# A nanobody against a SPOR domain-containing protein

The target is a SPOR domain-containing protein from Micrococcaceae, possibly a single domain of it. Its binding site spans a nonpolar helix face, several strands and the segments near both chain ends.

Target sequence: MKAYSTQTERAYDSWEDLVAEEANGYGVVVMMQAESLKSGRPQTYSRLIGPFDDQKKARNKAAAVRRAWKRAKDRDPRIKLLGVSVEPIWPDLRFGTRD

Starting nanobody: DVQLVESGGGLVQPGGSLRLSCAASESISFILTMAWYRQGPGEQRELVAVIASGGRTPYADSVKGRFTISRDNAKNMVYLLMSNLRPEDTAVYYCNRFLGDPWGQGTQVTVSS

Predicted structure:
Amino acid sequence: MKAYSTQTERAYDSWEDLVAEEANGYGVVVMMQAESLKSGRPQTYSRLIGPFDDQKKARNKAAAVRRAWKRAKDRDPRIKLLGVSVEPIWPDLRFGTRD
Amino acid sequence: DVQLVESGGGLVQPGGSLRLSCAASESISFILTMAWYRQGPGEQRELVAVIASGGRTPYADSVKGRFTISRDNAKNMVYLLMSNLRPEDTAVYYCNRFLGDPWGQGTQVTVSS
Repeated sequence: MKAYSTQTERAYDSWEDLVAEEANGYGVVVMMQAESLKSGRPQTYSRLIGPFDDQKKARNKAAAVRRAWKRAKDRDPRIKLLGVSVEPIWPDLRFGTRD
Repeated sequence: DVQLVESGGGLVQPGGSLRLSCAASESISFILTMAWYRQGPGEQRELVAVIASGGRTPYADSVKGRFTISRDNAKNMVYLLMSNLRPEDTAVYYCNRFLGDPWGQGTQVTVSS
């Protein structure tokens, strides 16, 4: 399946080729919410784990993160996991915490 | 787990337009890359459009210039605006994260005169 990148105006023979050329591998985004000690309001924050050079490695890491979260014994119960996502690491990747 | 429900499909004549919607059961703000896929009769599911961080929206070459992907995180929605539809666009359309596993039932789009 041919793919087209609007950002680079390039055509590729496959989506895998597009991702390999235009992303910096794969990463695991872990997004959490915690109450701010200063304001008492929930704040969202995220971490990026990686890079991984193939998506299977990233998926395996994401699964491990989910399992470790479930098994954590001393986790502050006010810290909430919003989600874990496997993502291509695009060059303009930003992490935001507001909305 | 996030559940995704596709809607907005239907029967449309060639050259027509449809807007597909994907409703998420909970916040999808942690999923930075969302996608639409489609599967025609007897075909493998294929990636059609991607919406990623920084406004990046790559497309399958066959739909570039005709389809537009967008998302609204406040409403937990992903959209696919399809215009100038052709008979070869006939398929069941699915939304998912870019590297997702569980699939919804999809929404049928049929382009026929």

Both chains are numbered sequentially, without an antibody numbering scheme. All structures and effects described here are computed, not measured. Each step applies swaps to the template, the best design so far, and is compared with it.

## p.Gly54Arg

Predicted affinity after p.Gly54Arg is sharply reduced. Binder Gly54, in CDR2, only grazes target Gln7 and Asp92. Arginine might pair with that aspartate, yet no reliable complex emerges, suggesting a need for glycine's small size or backbone freedom.

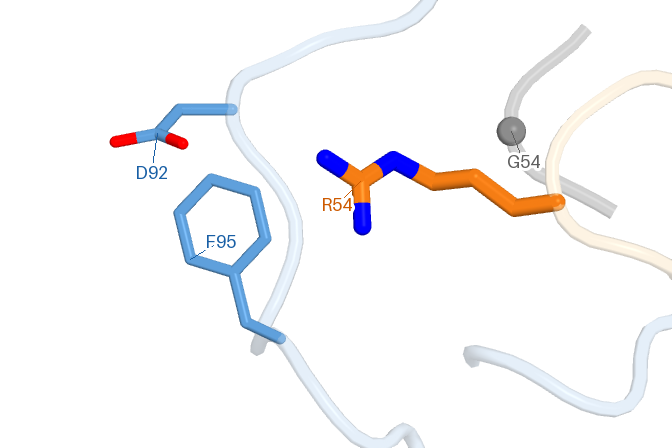
The p.Gly54Arg swap near target Asp92 and Phe95, with the old side chain gray, the new one orange and target residues blue. In every panel, a dashed line is a polar contact in that particular model; the text counts only contacts that most of the models share.

## p.Phe30Tyr

The verdict on p.Phe30Tyr is essentially unchanged predicted binding. In CDR1, phenylalanine lies against target Met31 and the stretch from Leu82 to Ser85. Tyrosine hydrogen-bonds to the Leu82 backbone but leaves Val84 and Ser85, apparently an even trade. The template stays.

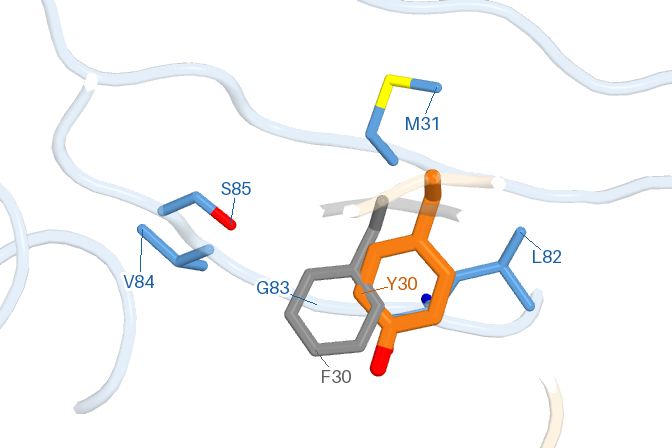
The p.Phe30Tyr swap with target Met31 and Leu82 to Ser85.

## p.Gly54His

The outcome of p.Gly54His is a large loss in modelled engagement. Histidine is shorter than arginine and mostly neutral, yet the complex is again uncertain. Positive charge alone therefore seems an unlikely cause.

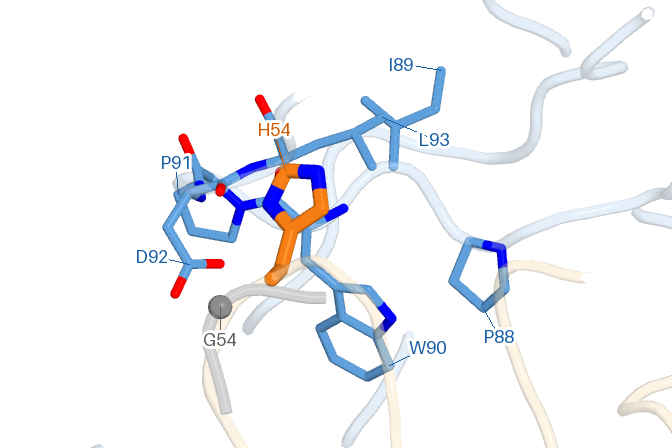
The p.Gly54His swap laid onto the template's pose, beside target Pro88 to Leu93.

## p.Thr33Arg

Expected affinity after p.Thr33Arg falls steeply. Binder Thr33, in CDR1, hydrogen-bonds to target Glu87 through both backbone and side chain. Arginine offers a complementary charge but yields no dependable placement, perhaps because it is too long.

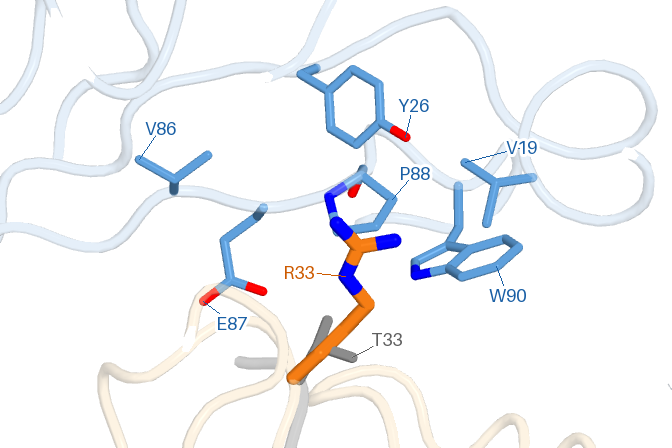
The p.Thr33Arg swap laid onto the template's pose, near target Glu87, Pro88 and Trp90.

## p.Thr33Tyr, p.Val50Met, p.Ser53Leu and p.Leu99Met

The verdict on these swaps is much weaker predicted binding, with the pose unresolved. In the template, CDR2 Val50 meets target Trp15, Ser53 skirts target Trp90, and CDR3 Leu99 rests on target Tyr26, Gln55 and Val86. Replacing Thr33 with a bulky ring is a plausible cause, but is not isolated.

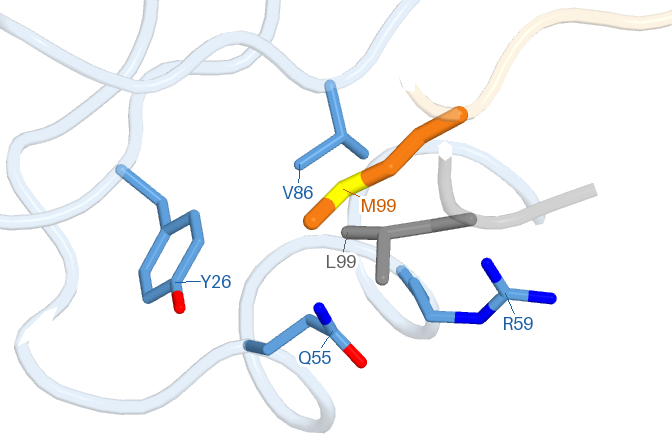
The p.Leu99Met swap with target Tyr26, Gln55, Arg59 and Val86.

## p.Ser53Arg, p.Gly54Leu, p.Arg56Ser and p.Leu99Met

The computed outcome is a large loss, leaving no trustworthy complex. Binder Arg56, in CDR2, lies along target Gln7, Trp90 and Pro91 and forms salt bridges with Glu22 and Asp92. Serine cannot supply that reach or charge, although replacing Gly54 might suffice to explain the result.

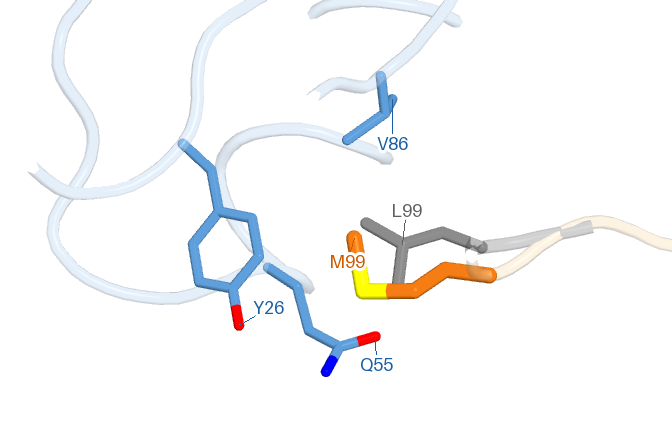
The p.Leu99Met swap laid onto the template's pose, with target Tyr26, Gln55 and Val86.

## p.Phe30Tyr, p.Val50Leu, p.Ser53Asn and p.Tyr59Glu

Predicted affinity after this set is greatly reduced, and the binder's position is uncertain. Binder Tyr59 pairs its backbone with target Tyr4 and leans on Thr6, where glutamate offers less surface. Since p.Phe30Tyr is neutral alone, suspicion falls on the other swaps or their combination.

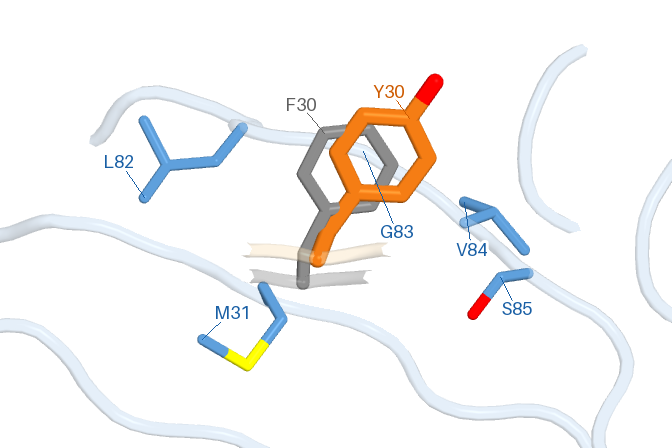
The p.Phe30Tyr swap with target Met31 and Leu82 to Ser85.

## p.Ile31Trp

The verdict on p.Ile31Trp is improved predicted binding. Isoleucine at this CDR1 position hardly reaches target Ser85 and Glu87, whereas tryptophan settles against Val29, Leu48 and Leu93. Binder Leu32 gains target Met31, while binder Phe30 leaves Met31, Leu82 and Gly83. Covering a nonpolar patch with the broad indole probably outweighs those losses. This design becomes the template.

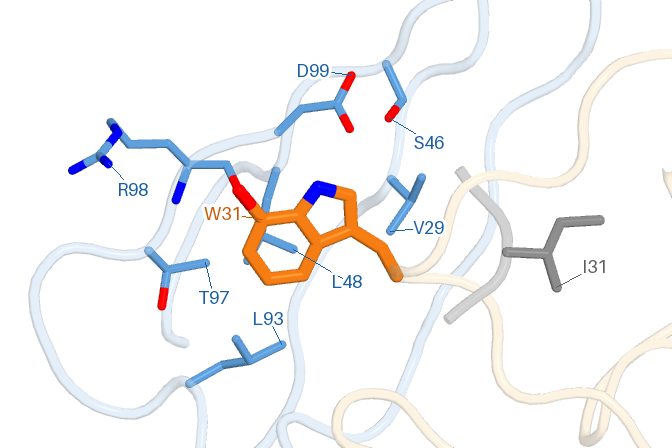
The p.Ile31Trp swap, with the old binder laid onto the new pose, near target Val29, Leu48 and Leu93.

## p.Val50Ile and p.Tyr59Glu

The outcome of this pair is a loss in modelled engagement. Binder Ile50 adds target Trp90 to its Trp15 contact. Glu59 keeps the backbone pairing with target Tyr4 but gives up Thr6. CDR1 also rearranges, with binder Leu32 no longer nestled against target Val29, Met31 and Glu87. The lost packing may outweigh the gains.

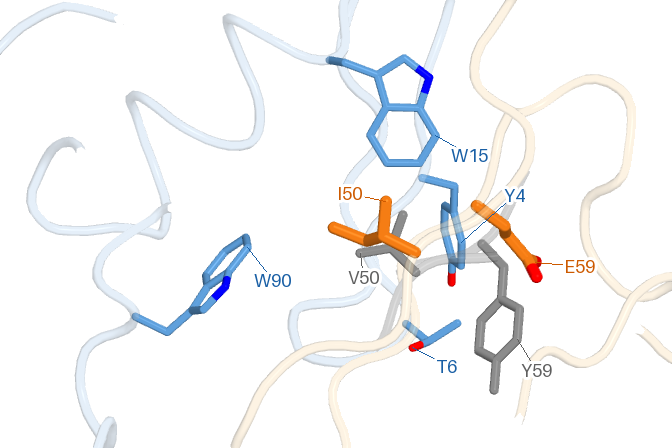
The p.Tyr59Glu and p.Val50Ile swaps with target Tyr4, Thr6, Trp15 and Trp90.

## p.Ser27Arg and p.Thr33Gln

Expected affinity after these CDR1 swaps is reduced. Binder Ser27 touches target Thr44, while its replacement only brushes target Arg98, a like charge. Gln33 preserves the hydrogen bonds to target Glu87 and Trp90 and adds one to the Pro88 backbone. However, binder Arg56 loses target Pro91 and binder Phe98 loses Val19, so extra hydrogen bonding may come at the expense of fit.

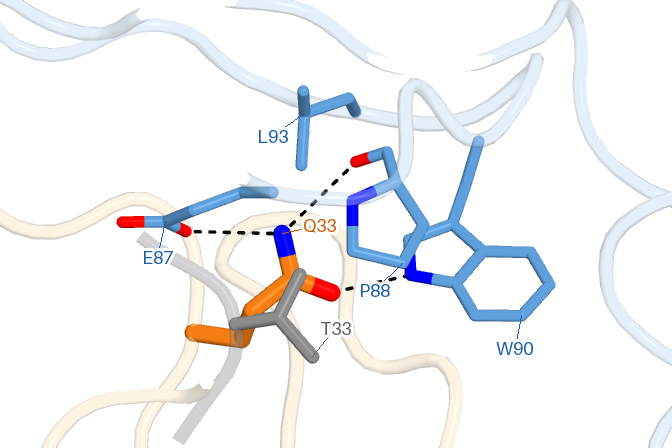
The p.Thr33Gln swap with target Glu87, Pro88, Trp90 and Leu93.

## p.Ser29Asn, p.Leu32Val, p.Thr57Asp and p.Pro58Val

The verdict on this group is far weaker predicted binding. In CDR1, Asn29 keeps serine's hydrogen bond to target Ser46 and adds Met31, but the shorter Val32 loses Val29 and Glu87. In CDR2, Asp57 trades a side-chain hydrogen bond to target Thr6 for backbone pairing, and Val58 retains Trp15 and Leu18. Binder Glu46 and Arg56 lose target Met1 and Pro91, respectively. Thinner packing may contribute, but no single swap can be blamed.

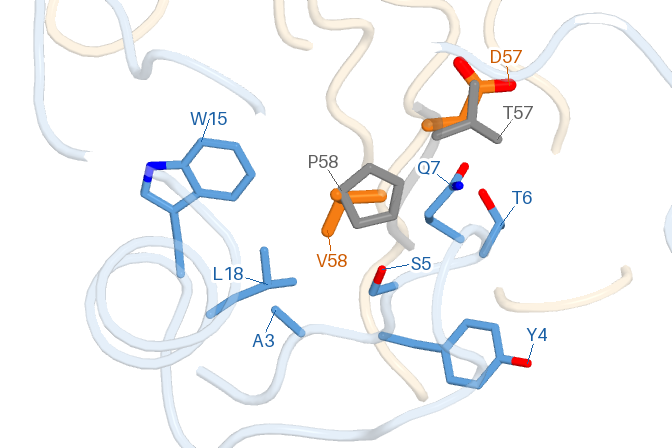
The p.Pro58Val and p.Thr57Asp swaps near target Thr6, Trp15 and Leu18.

## p.Leu99Phe

The computed outcome of p.Leu99Phe is a loss. The ring keeps leucine's contact with target Val86 and adds Gln55 and Arg59, but neighboring binder Phe98 leaves target Val19 and gains Glu87. The added bulk may draw CDR3 toward more polar surroundings.

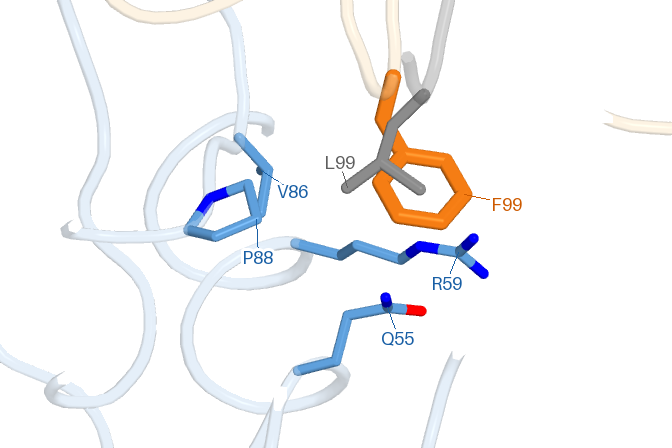
The p.Leu99Phe swap with target Gln55, Arg59, Val86 and Pro88.

## p.Ser29Asn and p.Gly54Asp

Predicted affinity after this pair drops sharply. Binder Asn29 forfeits the hydrogen bond to target Ser46, Asp54 presses against target Trp90, and binder Glu46 loses target Met1 as the pose shifts. This fits a need for glycine at position 54, although Asn29 may share responsibility.

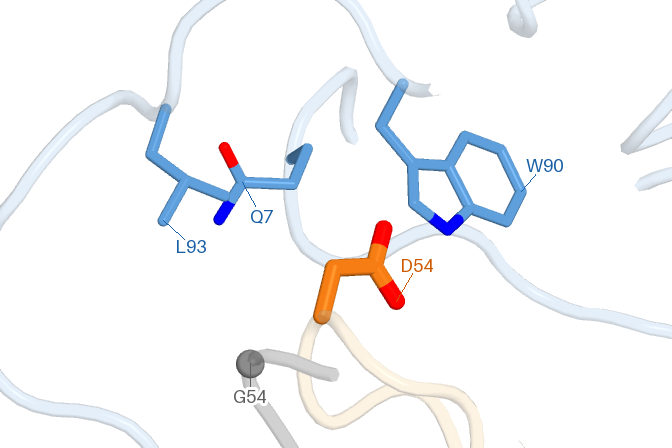
The p.Gly54Asp swap, with the old binder laid onto the new pose, near target Gln7, Trp90 and Leu93.

## p.Leu32Ile, p.Val50Met, p.Pro58Gly and p.Asp101Leu

The verdict on these swaps is stronger predicted binding. Binder Ile32 retains target Val29, Met31 and Glu87, while flexible Met50 spans Trp15 and Trp90. Gly58 largely surrenders proline's contacts with Trp15 and Leu18, and CDR3 position 101 has no lasting target contact before or after.

Binder Leu47 and Thr57 gain backbone hydrogen bonds to target Trp15 and Thr6, respectively, though Thr33 loses its side-chain bond to Glu87. The binder may sit more snugly, but the credit cannot be divided. All these swaps enter the template.

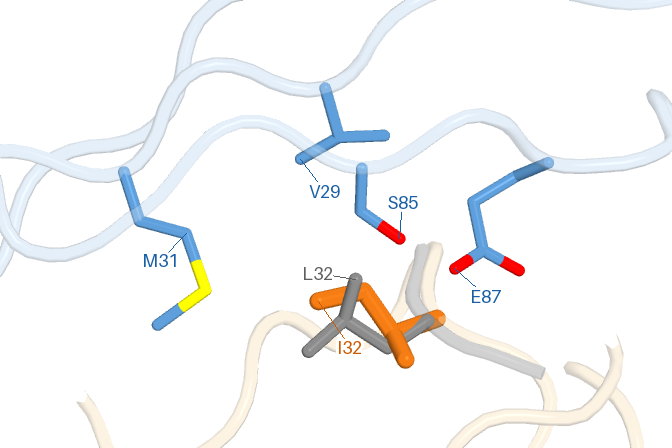
The p.Leu32Ile swap with target Val29, Met31, Ser85 and Glu87.

## p.Phe30Leu and p.Ser53Gly

The outcome of this pair is an improvement in modelled engagement. Binder Phe30 by now only skims target Leu93 and Phe95, whereas leucine lies against Asp99 and hydrogen-bonds to it through its own backbone. Gly53 drops a marginal contact with target Leu93, and binder Ser27 gains Thr44. Smaller residues may let both loops settle. Both swaps are carried forward.

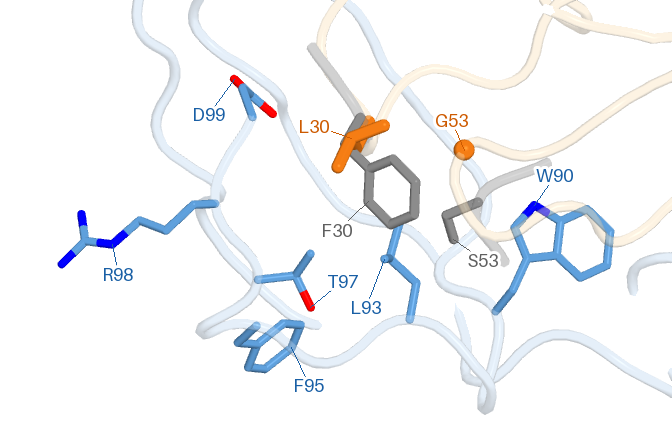
The p.Phe30Leu and p.Ser53Gly swaps near target Leu93, Phe95 and Asp99.

## p.Thr33Ile

Expected affinity after p.Thr33Ile is severely reduced, and no convincing pose remains. Isoleucine branches like threonine but lacks the hydroxyl that bonds to target Trp90. Together with the earlier variants, this suggests that the position needs both compactness and polarity.

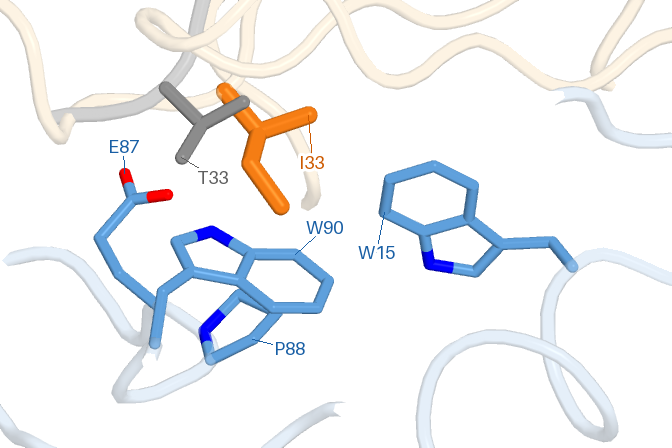
The p.Thr33Ile swap with target Trp15, Glu87, Pro88 and Trp90.

## p.Met50Tyr and p.Arg97Trp

The verdict on these swaps is reduced predicted binding. Binder Tyr50 adds target Leu18. In CDR3, Trp97 adds target Met31 and Gly83 but sacrifices arginine's salt bridge to Glu87. Binder Arg56 also loses its bridge to Glu22, while binder Leu47 and Phe98 lose interactions with Trp15. Extra aromatic surface apparently fails to repay those losses.

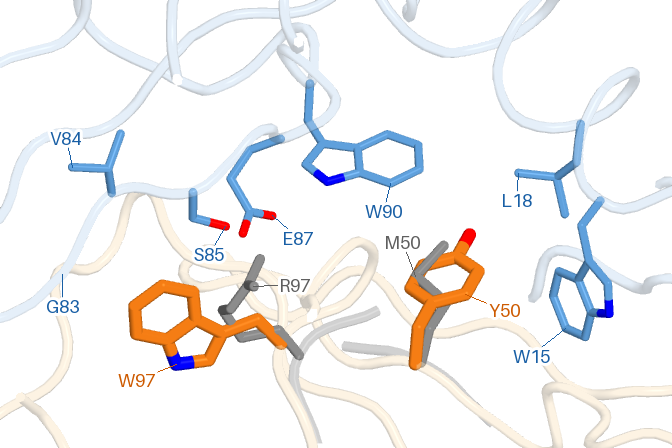
The p.Met50Tyr and p.Arg97Trp swaps near target Trp15, Leu18, Ser85, Glu87 and Trp90.

## p.Arg56Leu and p.Gly58Ser

The computed outcome is a large loss, with no well-defined complex. Leucine cannot form binder Arg56's salt bridges to target Glu22 and Asp92, and Ser58 adds a side chain near target Tyr4, Ser5 and Trp15. The lost charge is the likelier cause, though it is never tested alone.

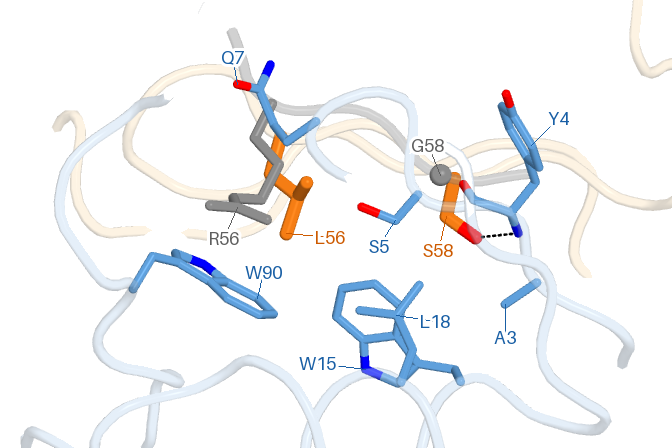
The p.Arg56Leu and p.Gly58Ser swaps near target Tyr4, Gln7, Trp15 and Trp90.

## The resulting design

The best design carries p.Phe30Leu, p.Ile31Trp, p.Leu32Ile, p.Val50Met, p.Ser53Gly, p.Pro58Gly and p.Asp101Leu. Its interface is confidently modelled, and its predicted binding is far better than that of the starting nanobody.

Final sequence: DVQLVESGGGLVQPGGSLRLSCAASESISLWITMAWYRQGPGEQRELVAMIAGGGRTGYADSVKGRFTISRDNAKNMVYLLMSNLRPEDTAVYYCNRFLGLPWGQGTQVTVSS

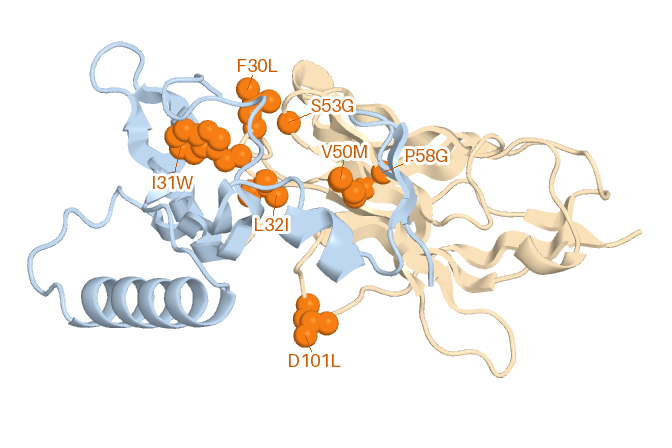
The final complex, with the target pale blue, the binder pale orange and side chains that differ from the start as orange spheres.

## What the target wants from a binder

The predictions favor a large aromatic at binder position 31, covering target Val29, Leu48, Leu93 and Phe95. Isoleucine or leucine suits position 32, and leucine suits 99. Methionine at 50, between target Trp15 and Trp90, is favored as part of a group, as are Leu30, Gly53 and Gly58.

The favored polar anchors are binder Thr33, beside target Glu87 and Trp90, and the arginines at 56 and 97, which pair with target carboxylates. Binder Thr57, Tyr59 and Asp61 hold the target's N-terminal segment through backbone hydrogen bonds.

The models argue against any side chain at binder position 54, a larger or nonpolar residue at 33, and phenylalanine at 99. On evidence from combined swaps, they also discourage removing either arginine or introducing Asn29 or Glu59. New contacts are not enough when they disturb the fit of their neighbors.